# An antibody Fv against a Deinococcus VbhA family antitoxin

Target sequence: MTVALHGSTLPDTERQRRQKAVNTARASVRLEGFVLDEFVEGLYAQYVCGELELAEVVAQVQQYARRSA

Starting Fv: VH: QVQLVQSGAEVKKPGSSVKVSCKASGGSFSNAIINWVRQAPGQGLEWMGGILVVYDQTNYAQKFQGRVTITADKSTSTAYMELSSLRSEDTAVYYCARRPLTLDPTIFAFDVWGQGTTVTVSS VL: QSVLTQPPSASGTPGQRVTISCSGSSSNIGGYHVNWYQQLPGTAPKLLIYDSNKRPSGVPDRFSGSKSGTSASLAISGLQSEDEADYYCAAVDSSLSGHVFGGGIKLTVL

Predicted structure:
């Protein structure tokens, strides 16, 4: 996703850190017997690319859960 | 800041059911897995199962499969654990515990625990 | 009986260092992080160490965790009387698709 636009891209080290965090979170959820759906996976991809920050991901998951109630 | 508050103590007869509530406040309920862990008198901790709240997905320890039901009510930020066909061996303190779905830091542990609910099964 | 094995008890004197062990297998500690919980008498467990060696906010730096192979350790330096509690190791287990705990270790401060 991320294009080499200067102000819109993360440094490679930060992007790699975020990717590792997402991969670890997904793996842990699966080991706990759960599977993330495509909506949450999409939010995680945006976090890795720097389009979303962590607080926005949390807020959007909460909003998504409310709609599913 | 984040708290889990459980329902009060219960005394039950063998063969009956118990339903324990766990209300979350001060934090995200829907962005978490709520787990249930019990502790018999003088014994260790035993994981019973959990619910991924956002999807209402449940996973139960094999020992409790068929007897335990874990649910969540997002509108009240409350999880429930119901254990059926109670036996004296089910006498224990029942805890709910939160495993957050966070990425920074990634925490795969139970970071917040309820105060516990004592369930006594006696004939 | 517990999936993770801990000695039943340990002791130390104030000011000293104690190490608490936890033994598992390739399906849990060998492949995945270990968490530690402290349970003071009559209270709920409290998260002490997560991701094998990280402390949540508010946990003193005299508590430290490590793992090697299929074993994990919790070290408590500068031992204090309030450290007298039960300590549990925990991990996910891939063969059980769930969480497993050690049997708990009672730490006595003499």
């Amino acid at each position: 996703m991320t294009v080499a636009l200067h102000g819109s891209t993360l440094p490679d080290t930060e992007r790699q850190r975020r990717q590792k965090a997402v991969n670890t979170a997904r793996a842990s959820v699966r080991l706990e017997g759960f599977v993330l759906d495509e909506f949450v996976e999409g939010l995680y991809a945006q976090y890795v690319c720097g389009e979303l920050e962590l607080a926005e991901v949390v807020a959007q998951v909460q909003q998504y859960a409310r709609r599913s109630a | 800041q984040v708290q889990l508050v459980q329902s009060g103590a219960e005394v039950k007869k063998p063969g009956s059911s118990v339903k324990v509530s766990c209300k979350a406040s001060g934090g995200s309920f829907s962005n978490a897995i709520i787990n249930w862990v019990r502790q018999a008198p003088g014994q260790g901790l035993e994981w019973m199962g959990g619910i991924l709240v956002v999807y209402d997905q449940t996973n139960y320890a094999q020992k409790f499969q068929g007897r335990v039901t874990i649910t969540a009510d997002k509108s009240t930020s409350t999880a429930y654990m119901e254990l059926s066909s109670l036996r004296s061996e089910d006498t224990a303190v029942y805890y709910c515990a939160r495993r957050p779905l966070t990425l920074d830091p990634t925490i795969f542990a139970f970071d917040v625990w309820g105060q516990g609910t004592t369930v006594t099964v006696s004939s | 009986q517990s999936v993770l094995t801990q000695p039943p008890s340990a002791s130390g004197t104030p000011g000293q260092r104690v190490t608490i062990s936890c033994s598992g297998s390739s399906s849990n500690i060998g492949g995945y992080h270990v968490n530690w919980y402290q349970q003071l008498p009559g209270t709920a467990p409290k998260l002490l160490i997560y991701d094998s060696n990280k402390r949540p906010s508010g946990v003193p730096d005299r508590f430290s965790g490590s793992k090697s192979g299929t074993s994990a350790s919790l070290a408590i330096s500068g031992l204090q009387s309030e450290d007298e509690a039960d300590y549990y190791c925990a991990a996910v287990d891939s063969s059980l698709s769930g969480h497993v705990f050690g049997g708990g270790i009672k730490l006595t401060v003499l």

The site spans several target helices and a loop containing F34. Heavy-chain CDR-H2 gathers around that loop, CDR-H1 meets target V61 and Q62, and CDR-H3 runs along the helix from target R17 to E32. The light chain contacts target L31 and E32.

Residues are numbered sequentially along each chain, without an antibody numbering scheme. Every structure and binding effect described here is computed, not measured. The parent is the best design so far.

## 1. Heavy-chain 106 and light-chain 33

Heavy-chain T106→E with light-chain H33→Y strengthens the modelled interaction, and both are kept. In CDR-H3, the longer glutamate rests against target A21, which threonine only grazes. The CDR-L1 tyrosine just reaches target T24, where histidine has no stable partner. Added reach may help at either position.

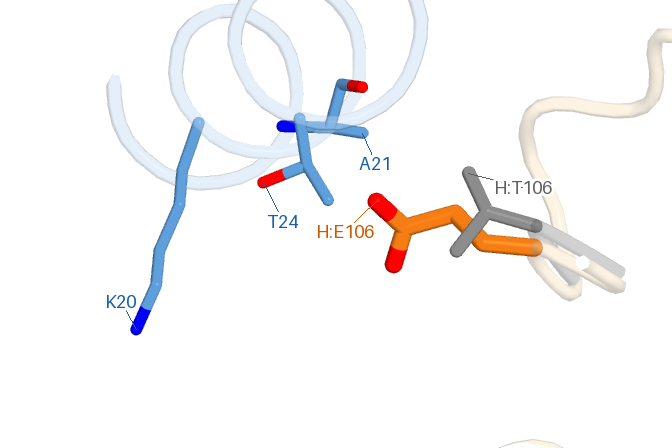
Heavy-chain T106→E beside target K20, A21 and T24, with the old side chain gray, the new one orange and target residues blue. Only one of the repeated predictions is pictured each time, with dashes for its possible hydrogen bonds; the text counts only contacts that most of the models share.

## 2. Heavy-chain 52, 55 and 59

With heavy-chain L52→V, Y55→I and N59→S, the modelled interaction gets much weaker. In CDR-H2, tyrosine lies against target L36, V40 and Y64 and hydrogen-bonds to D37; isoleucine merely touches D37. Valine and serine retain contact with target F34, but CDR-H3 loses packing elsewhere. Shrinking these side chains together may change how the antibody sits.

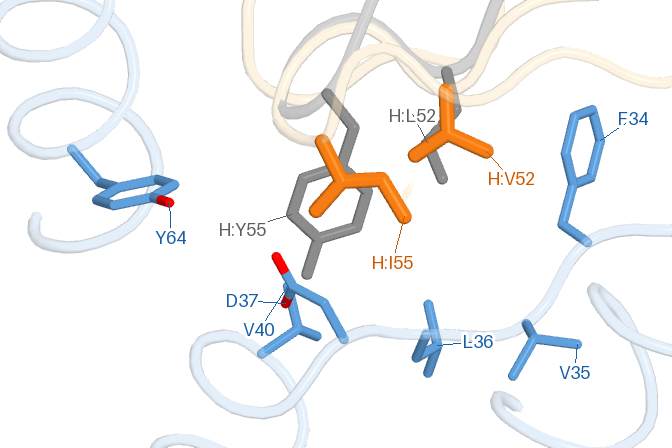
Heavy-chain Y55→I and L52→V near target F34, L36, D37, V40 and Y64.

## 3. Heavy-chain 30 and 99

Heavy-chain S30→Q and R99→Y greatly weaken the modelled interaction. Tyrosine preserves the CDR-H3 hydrogen bond to target S28 but, being uncharged, cannot replace arginine's salt bridge with target E32. That loss plausibly outweighs the glutamine's closer contact with target Q62.

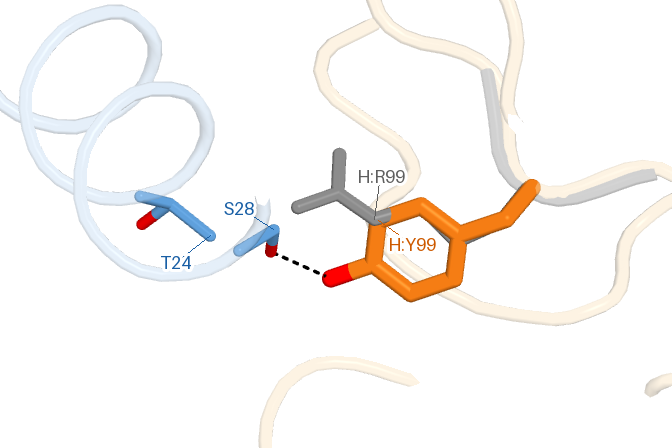
Heavy-chain R99→Y near target T24 and S28, with the parent laid onto the variant's pose.

## 4. Heavy-chain 33 and 108

The modelled interaction gets stronger with heavy-chain I33→T and F108→R, making this variant the parent. Threonine still meets target F34, while arginine keeps target S28 and gives up T24 and A25. New hydrogen bonds join light-chain Y33 to target E32 and heavy-chain Y55 to the target V40 backbone, so the benefit may be indirect.

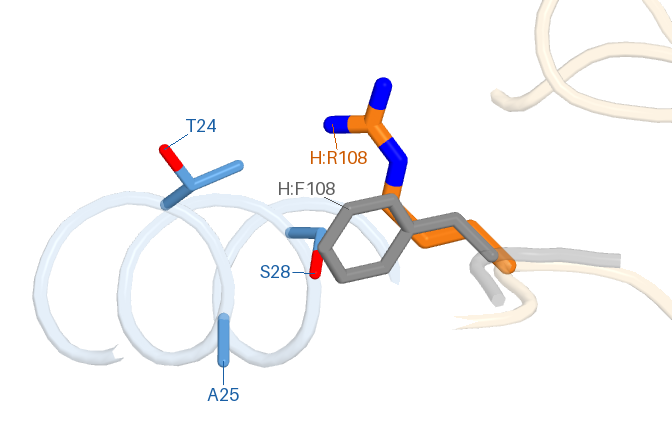
Heavy-chain F108→R beside target T24, A25 and S28.

## 5. Heavy-chain 31, 58 and 108

Heavy-chain N31→I, T58→A and R108→F leave the modelled interaction about the same, and the parent stays. Isoleucine adds contact with target Q62 and phenylalanine with target E32, while position 58 remains peripheral. Heavy-chain Y55 and Q57 lose hydrogen bonds to the target backbone at V40 and V35, perhaps cancelling the gains.

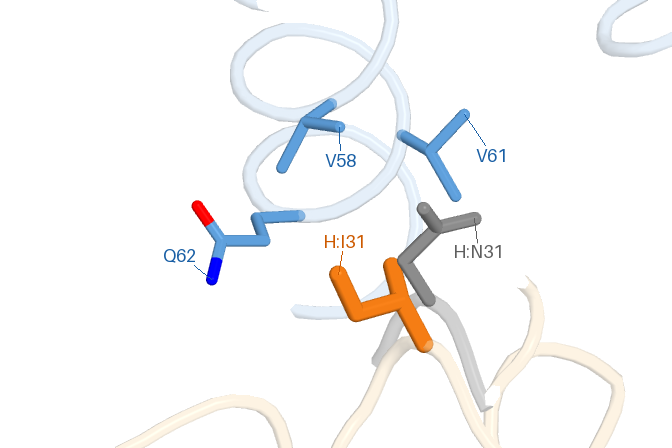
Heavy-chain N31→I near target V58, V61 and Q62.

## 6. Heavy-chain 106 and light-chain 33

Pairing heavy-chain E106→T with light-chain Y33→F weakens the modelled interaction. Threonine settles against target A21 and T24 without glutamate's hydrogen bond to target S28. Phenylalanine lacks the hydroxyl that bonds to target E32 and finds no lasting contact. Either polar loss could account for the result.

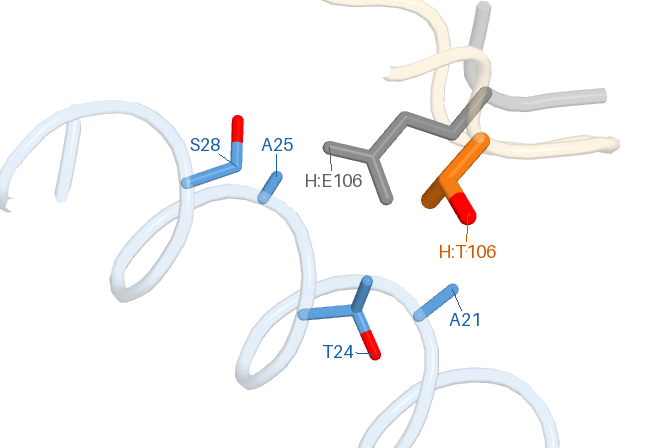
Heavy-chain E106→T beside target A21, T24, A25 and S28.

## 7. Heavy-chain 31 and 107, light-chain 97

Heavy-chain N31→L and I107→N, with light-chain S97→K, make the modelled interaction much weaker. Their own contacts change little and do not explain this. Elsewhere, heavy-chain D104 loses its salt bridge with target R17. Heavy-chain I107 has no regular target partner, but may support the shape of CDR-H3.

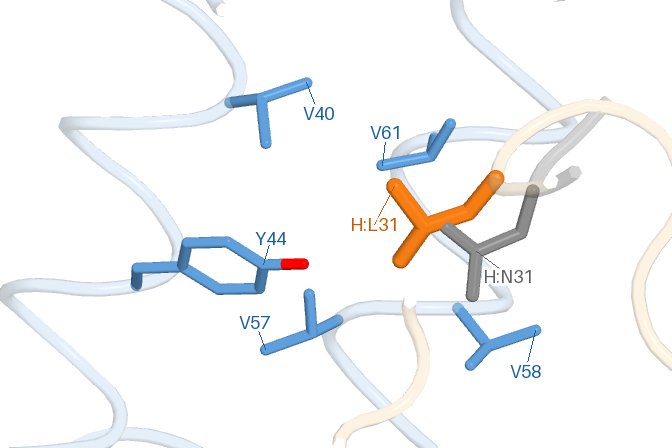
Heavy-chain N31→L among target V40, Y44, V58 and V61.

## 8. Heavy-chain 33 and light-chain 32

With heavy-chain T33→E and light-chain Y32→H, the modelled interaction weakens sharply. The positions keep their respective contacts with target F34 and L31, but the new glutamate sits close to target E32. Repulsion between these carboxylates is a likely cause, though the histidine may contribute.

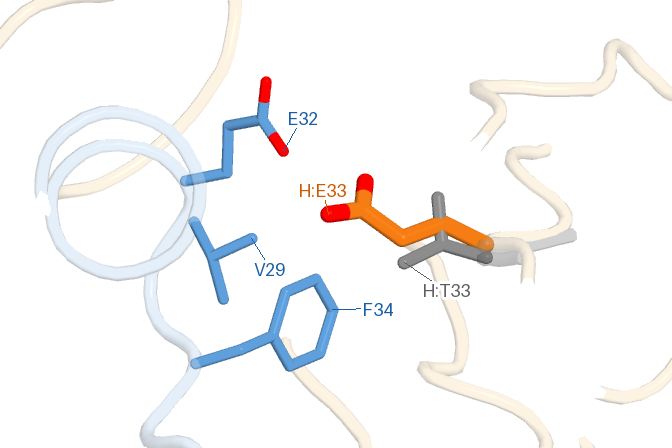
Heavy-chain T33→E near target V29, E32 and F34.

## 9. Heavy-chain 31 and 54

Heavy-chain N31→L and V54→I produce no clear change in the modelled interaction and are not retained. Leucine meets target V61 as asparagine does, and the larger isoleucine adds target A65. Lost polar links to target R17 and E32 may offset the gains. This suggests that neither N31→L nor the broken R17 bridge alone explains variant 7.

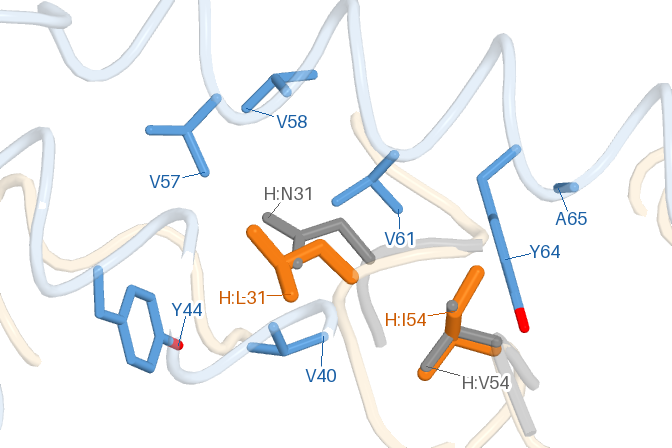
Heavy-chain V54→I and N31→L near target Y44, V61, Y64 and A65.

## 10. Heavy-chain 52 and light-chain 92

Combining heavy-chain L52→R with light-chain V92→Y makes the modelled interaction far weaker, and the antibody cannot be placed reliably. In the parent, leucine touches target F34, and the CDR-L3 valine touches target L31 and E32. Charge or extra bulk may fit these spaces poorly, but the new contacts are unknown.

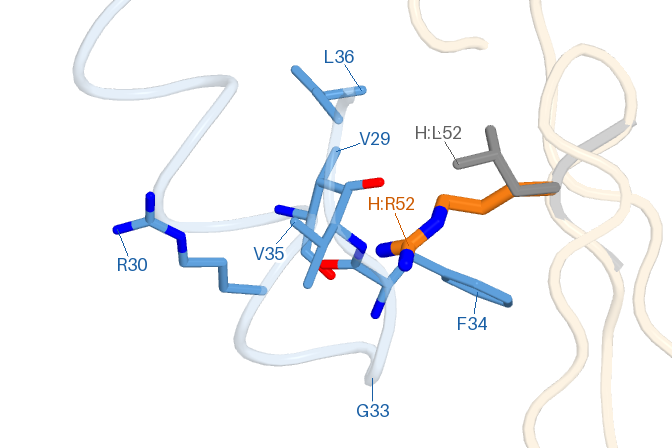
Heavy-chain L52→R near target V29, F34 and L36, with the variant laid onto the parent's pose.

## 11. Heavy-chain 55, 102 and 108

Heavy-chain Y55→D, T102→G and R108→F strengthen the modelled interaction, and all pass into the parent. Phenylalanine extends beyond target S28 to L31 and E32, and heavy-chain T33 gains a hydrogen bond to E32 as light-chain Y33 loses its own. However, R108→F brings no net gain in variant 5's combination.

Aspartate surrenders tyrosine's packing and hydrogen bonds and lies near the like charge of target D37. Position 102 has no persistent contact before or after, although glycine might let CDR-H3 relax. The contacts leave this gain largely unexplained.

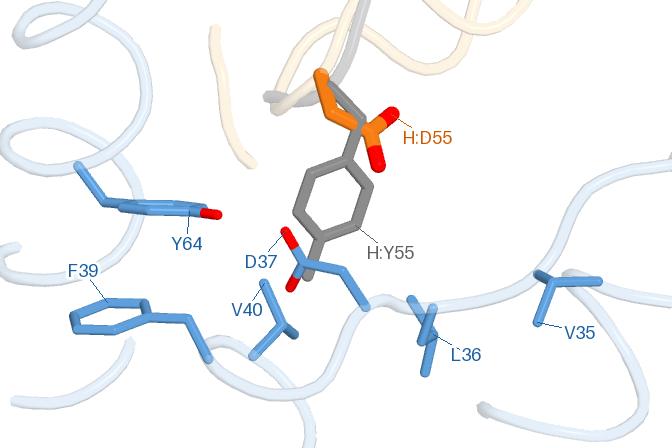
Heavy-chain Y55→D beside target L36, D37, V40 and Y64.

## 12. Heavy-chain 30 and 33

After heavy-chain S30→I and T33→R, the modelled interaction is weaker. Isoleucine spreads from target Q62 to V61, A65 and R66, and arginine forms a salt bridge with target E32. Yet position 33 leaves target F34, and heavy-chain V54 loses target V40 and Y64. The larger CDR-H1 side chains may displace useful packing.

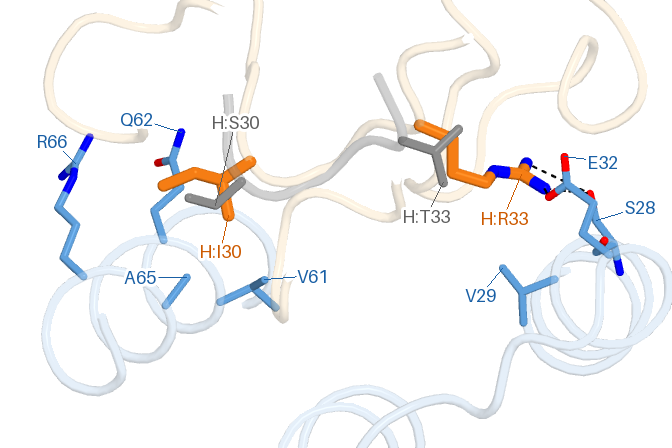
Heavy-chain T33→R and S30→I near target S28, E32, Q62 and R66.

## 13. Heavy-chain 29 and 30, light-chain 97

Heavy-chain F29→Y and S30→R, together with light-chain S97→E, weaken the modelled interaction. Arginine adds a hydrogen bond to the target Q62 backbone and contact with target A65, while the other positions still only skim the surface. Heavy-chain K74, L101 and E106 lose packing, which may cost more than arginine supplies.

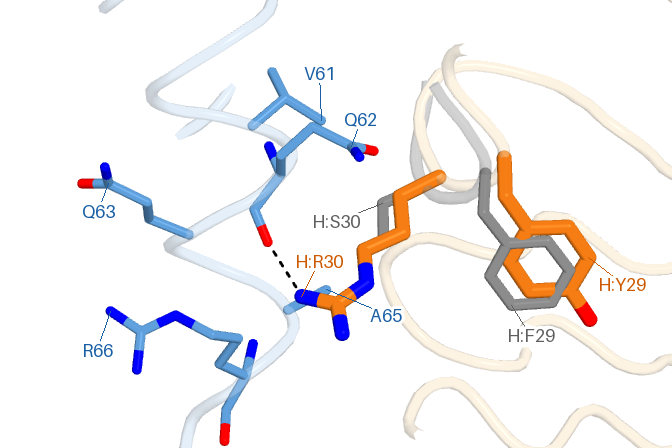
Heavy-chain S30→R and F29→Y beside target V61, Q62, A65 and R66.

## 14. Heavy-chain 57 and 108

The variant carrying heavy-chain Q57→W and F108→N has a weaker modelled interaction. Tryptophan covers target F34 and V35 but drops glutamine's hydrogen bond to the V35 backbone. Asparagine hydrogen-bonds to target S28 while abandoning L31 and E32. Both exchanges may be unfavorable, despite a new salt bridge between heavy-chain D55 and target R67.

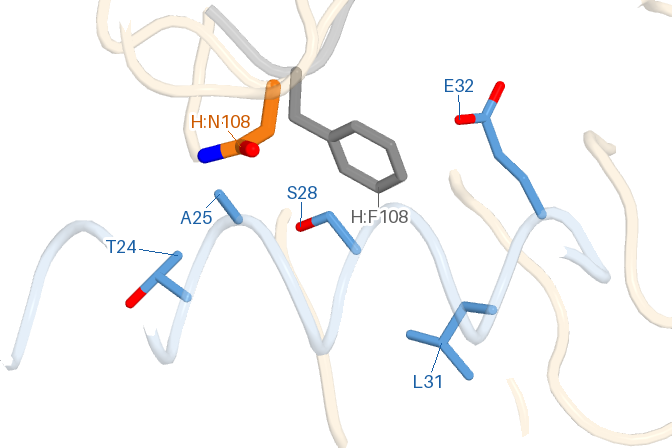
Heavy-chain F108→N near target S28, L31 and E32.

## 15. Heavy-chain 31, 59 and 108

Heavy-chain N31→Y, N59→D and F108→N give a weaker modelled interaction. Tyrosine reaches beyond target V61 to Y44 and V58. Aspartate, lacking asparagine's amide donor, loses the hydrogen bond to the target E32 backbone. Position 108 again releases target L31 and E32, suggesting a cost shared with variant 14.

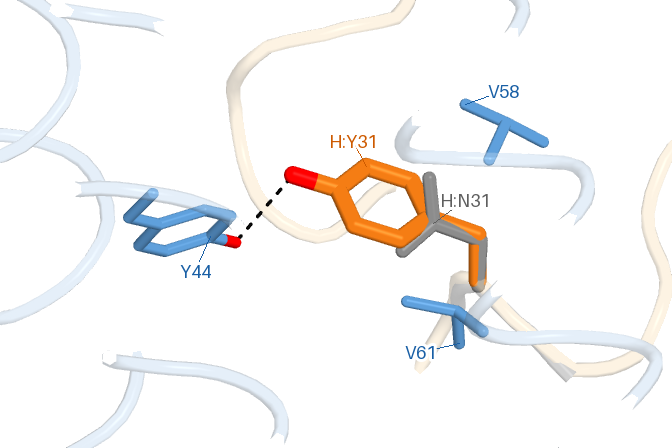
Heavy-chain N31→Y among target Y44, V58 and V61.

## 16. Heavy-chain 52, 103 and 108

With heavy-chain L52→P, L103→F and F108→E, the modelled interaction becomes much weaker, and no trustworthy arrangement emerges. Proline may distort CDR-H2 beside target F34. Phenylalanine may crowd leucine's place among target V22, Y44, Y47 and L54, and glutamate may repel target E32. These possibilities cannot be separated.

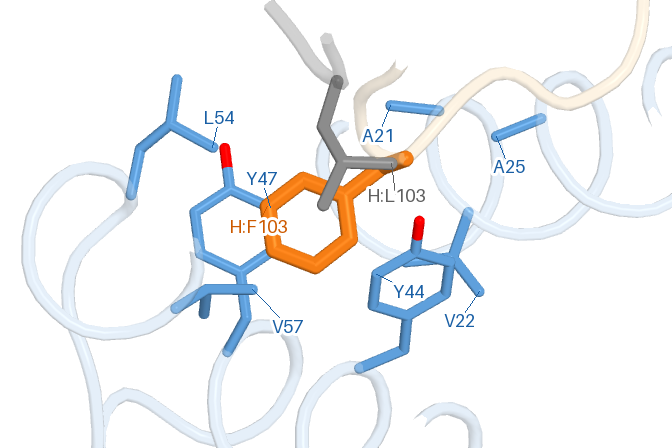
Heavy-chain L103→F near target V22, Y44, Y47 and L54, with the variant laid onto the parent's pose.

## 17. Heavy-chain 108 and light-chain 92

Heavy-chain F108→S and light-chain V92→F weaken the modelled interaction greatly. Serine hydrogen-bonds to target S28 but loses the ring's packing. The light-chain phenylalanine touches target E32 as well as L31, while heavy-chain T33 loses its hold on E32. A ring supplied from the light chain apparently cannot replace the one removed.

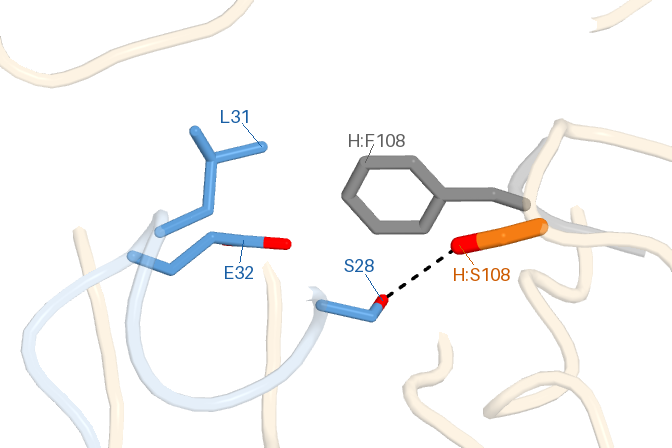
Heavy-chain F108→S beside target S28, L31 and E32.

## The resulting design

Variant 11 is the best overall, with a modelled interaction much stronger than the starting Fv's and a confidently predicted interface. It carries heavy-chain I33→T, Y55→D, T102→G and T106→E, plus light-chain H33→Y. Heavy-chain position 108 is back to its original phenylalanine.

Final Fv: VH: QVQLVQSGAEVKKPGSSVKVSCKASGGSFSNATINWVRQAPGQGLEWMGGILVVDDQTNYAQKFQGRVTITADKSTSTAYMELSSLRSEDTAVYYCARRPLGLDPEIFAFDVWGQGTTVTVSS VL: QSVLTQPPSASGTPGQRVTISCSGSSSNIGGYYVNWYQQLPGTAPKLLIYDSNKRPSGVPDRFSGSKSGTSASLAISGLQSEDEADYYCAAVDSSLSGHVFGGGIKLTVL

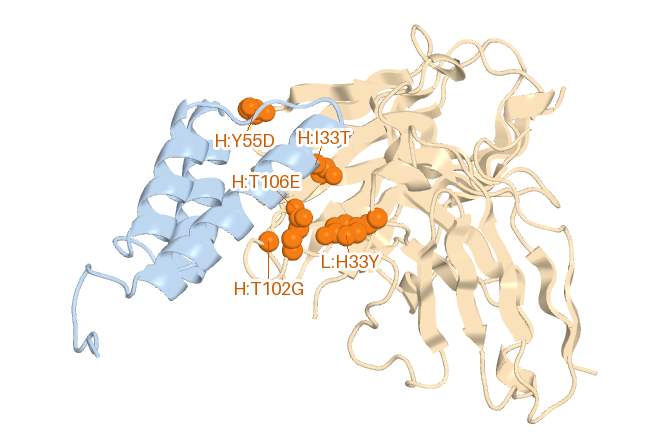
The final complex, with the target pale blue, the binder pale orange and side chains that differ from the start as orange spheres.

## What this target wants

The predictions favor surrounding target E32 with a positive charge and hydrogen-bond partners: heavy-chain R99 and T33, light-chain H99, and heavy-chain N59 at its backbone. Along the same helix, heavy-chain F108 lays an aromatic ring against target S28, L31 and E32, heavy-chain E106 hydrogen-bonds to target S28, and heavy-chain D104 pairs with target R17.

Moderately sized aliphatic side chains suit the nonpolar patches: heavy-chain L52 on target F34, heavy-chain V54 by target V40, V61 and Y64, heavy-chain L103 among target V22, Y44, Y47 and L54, and light-chain V92 on target L31. Heavy-chain position 31 appears to tolerate leucine or isoleucine.

The predictions disfavor variants that put an acid beside target E32, remove heavy-chain R99, replace heavy-chain L52, or enlarge heavy-chain S30 or light-chain V92. Small polar residues at heavy-chain 108 also fare poorly, although the long arginine is accommodated. Because every variant combines substitutions, these preferences remain inferences.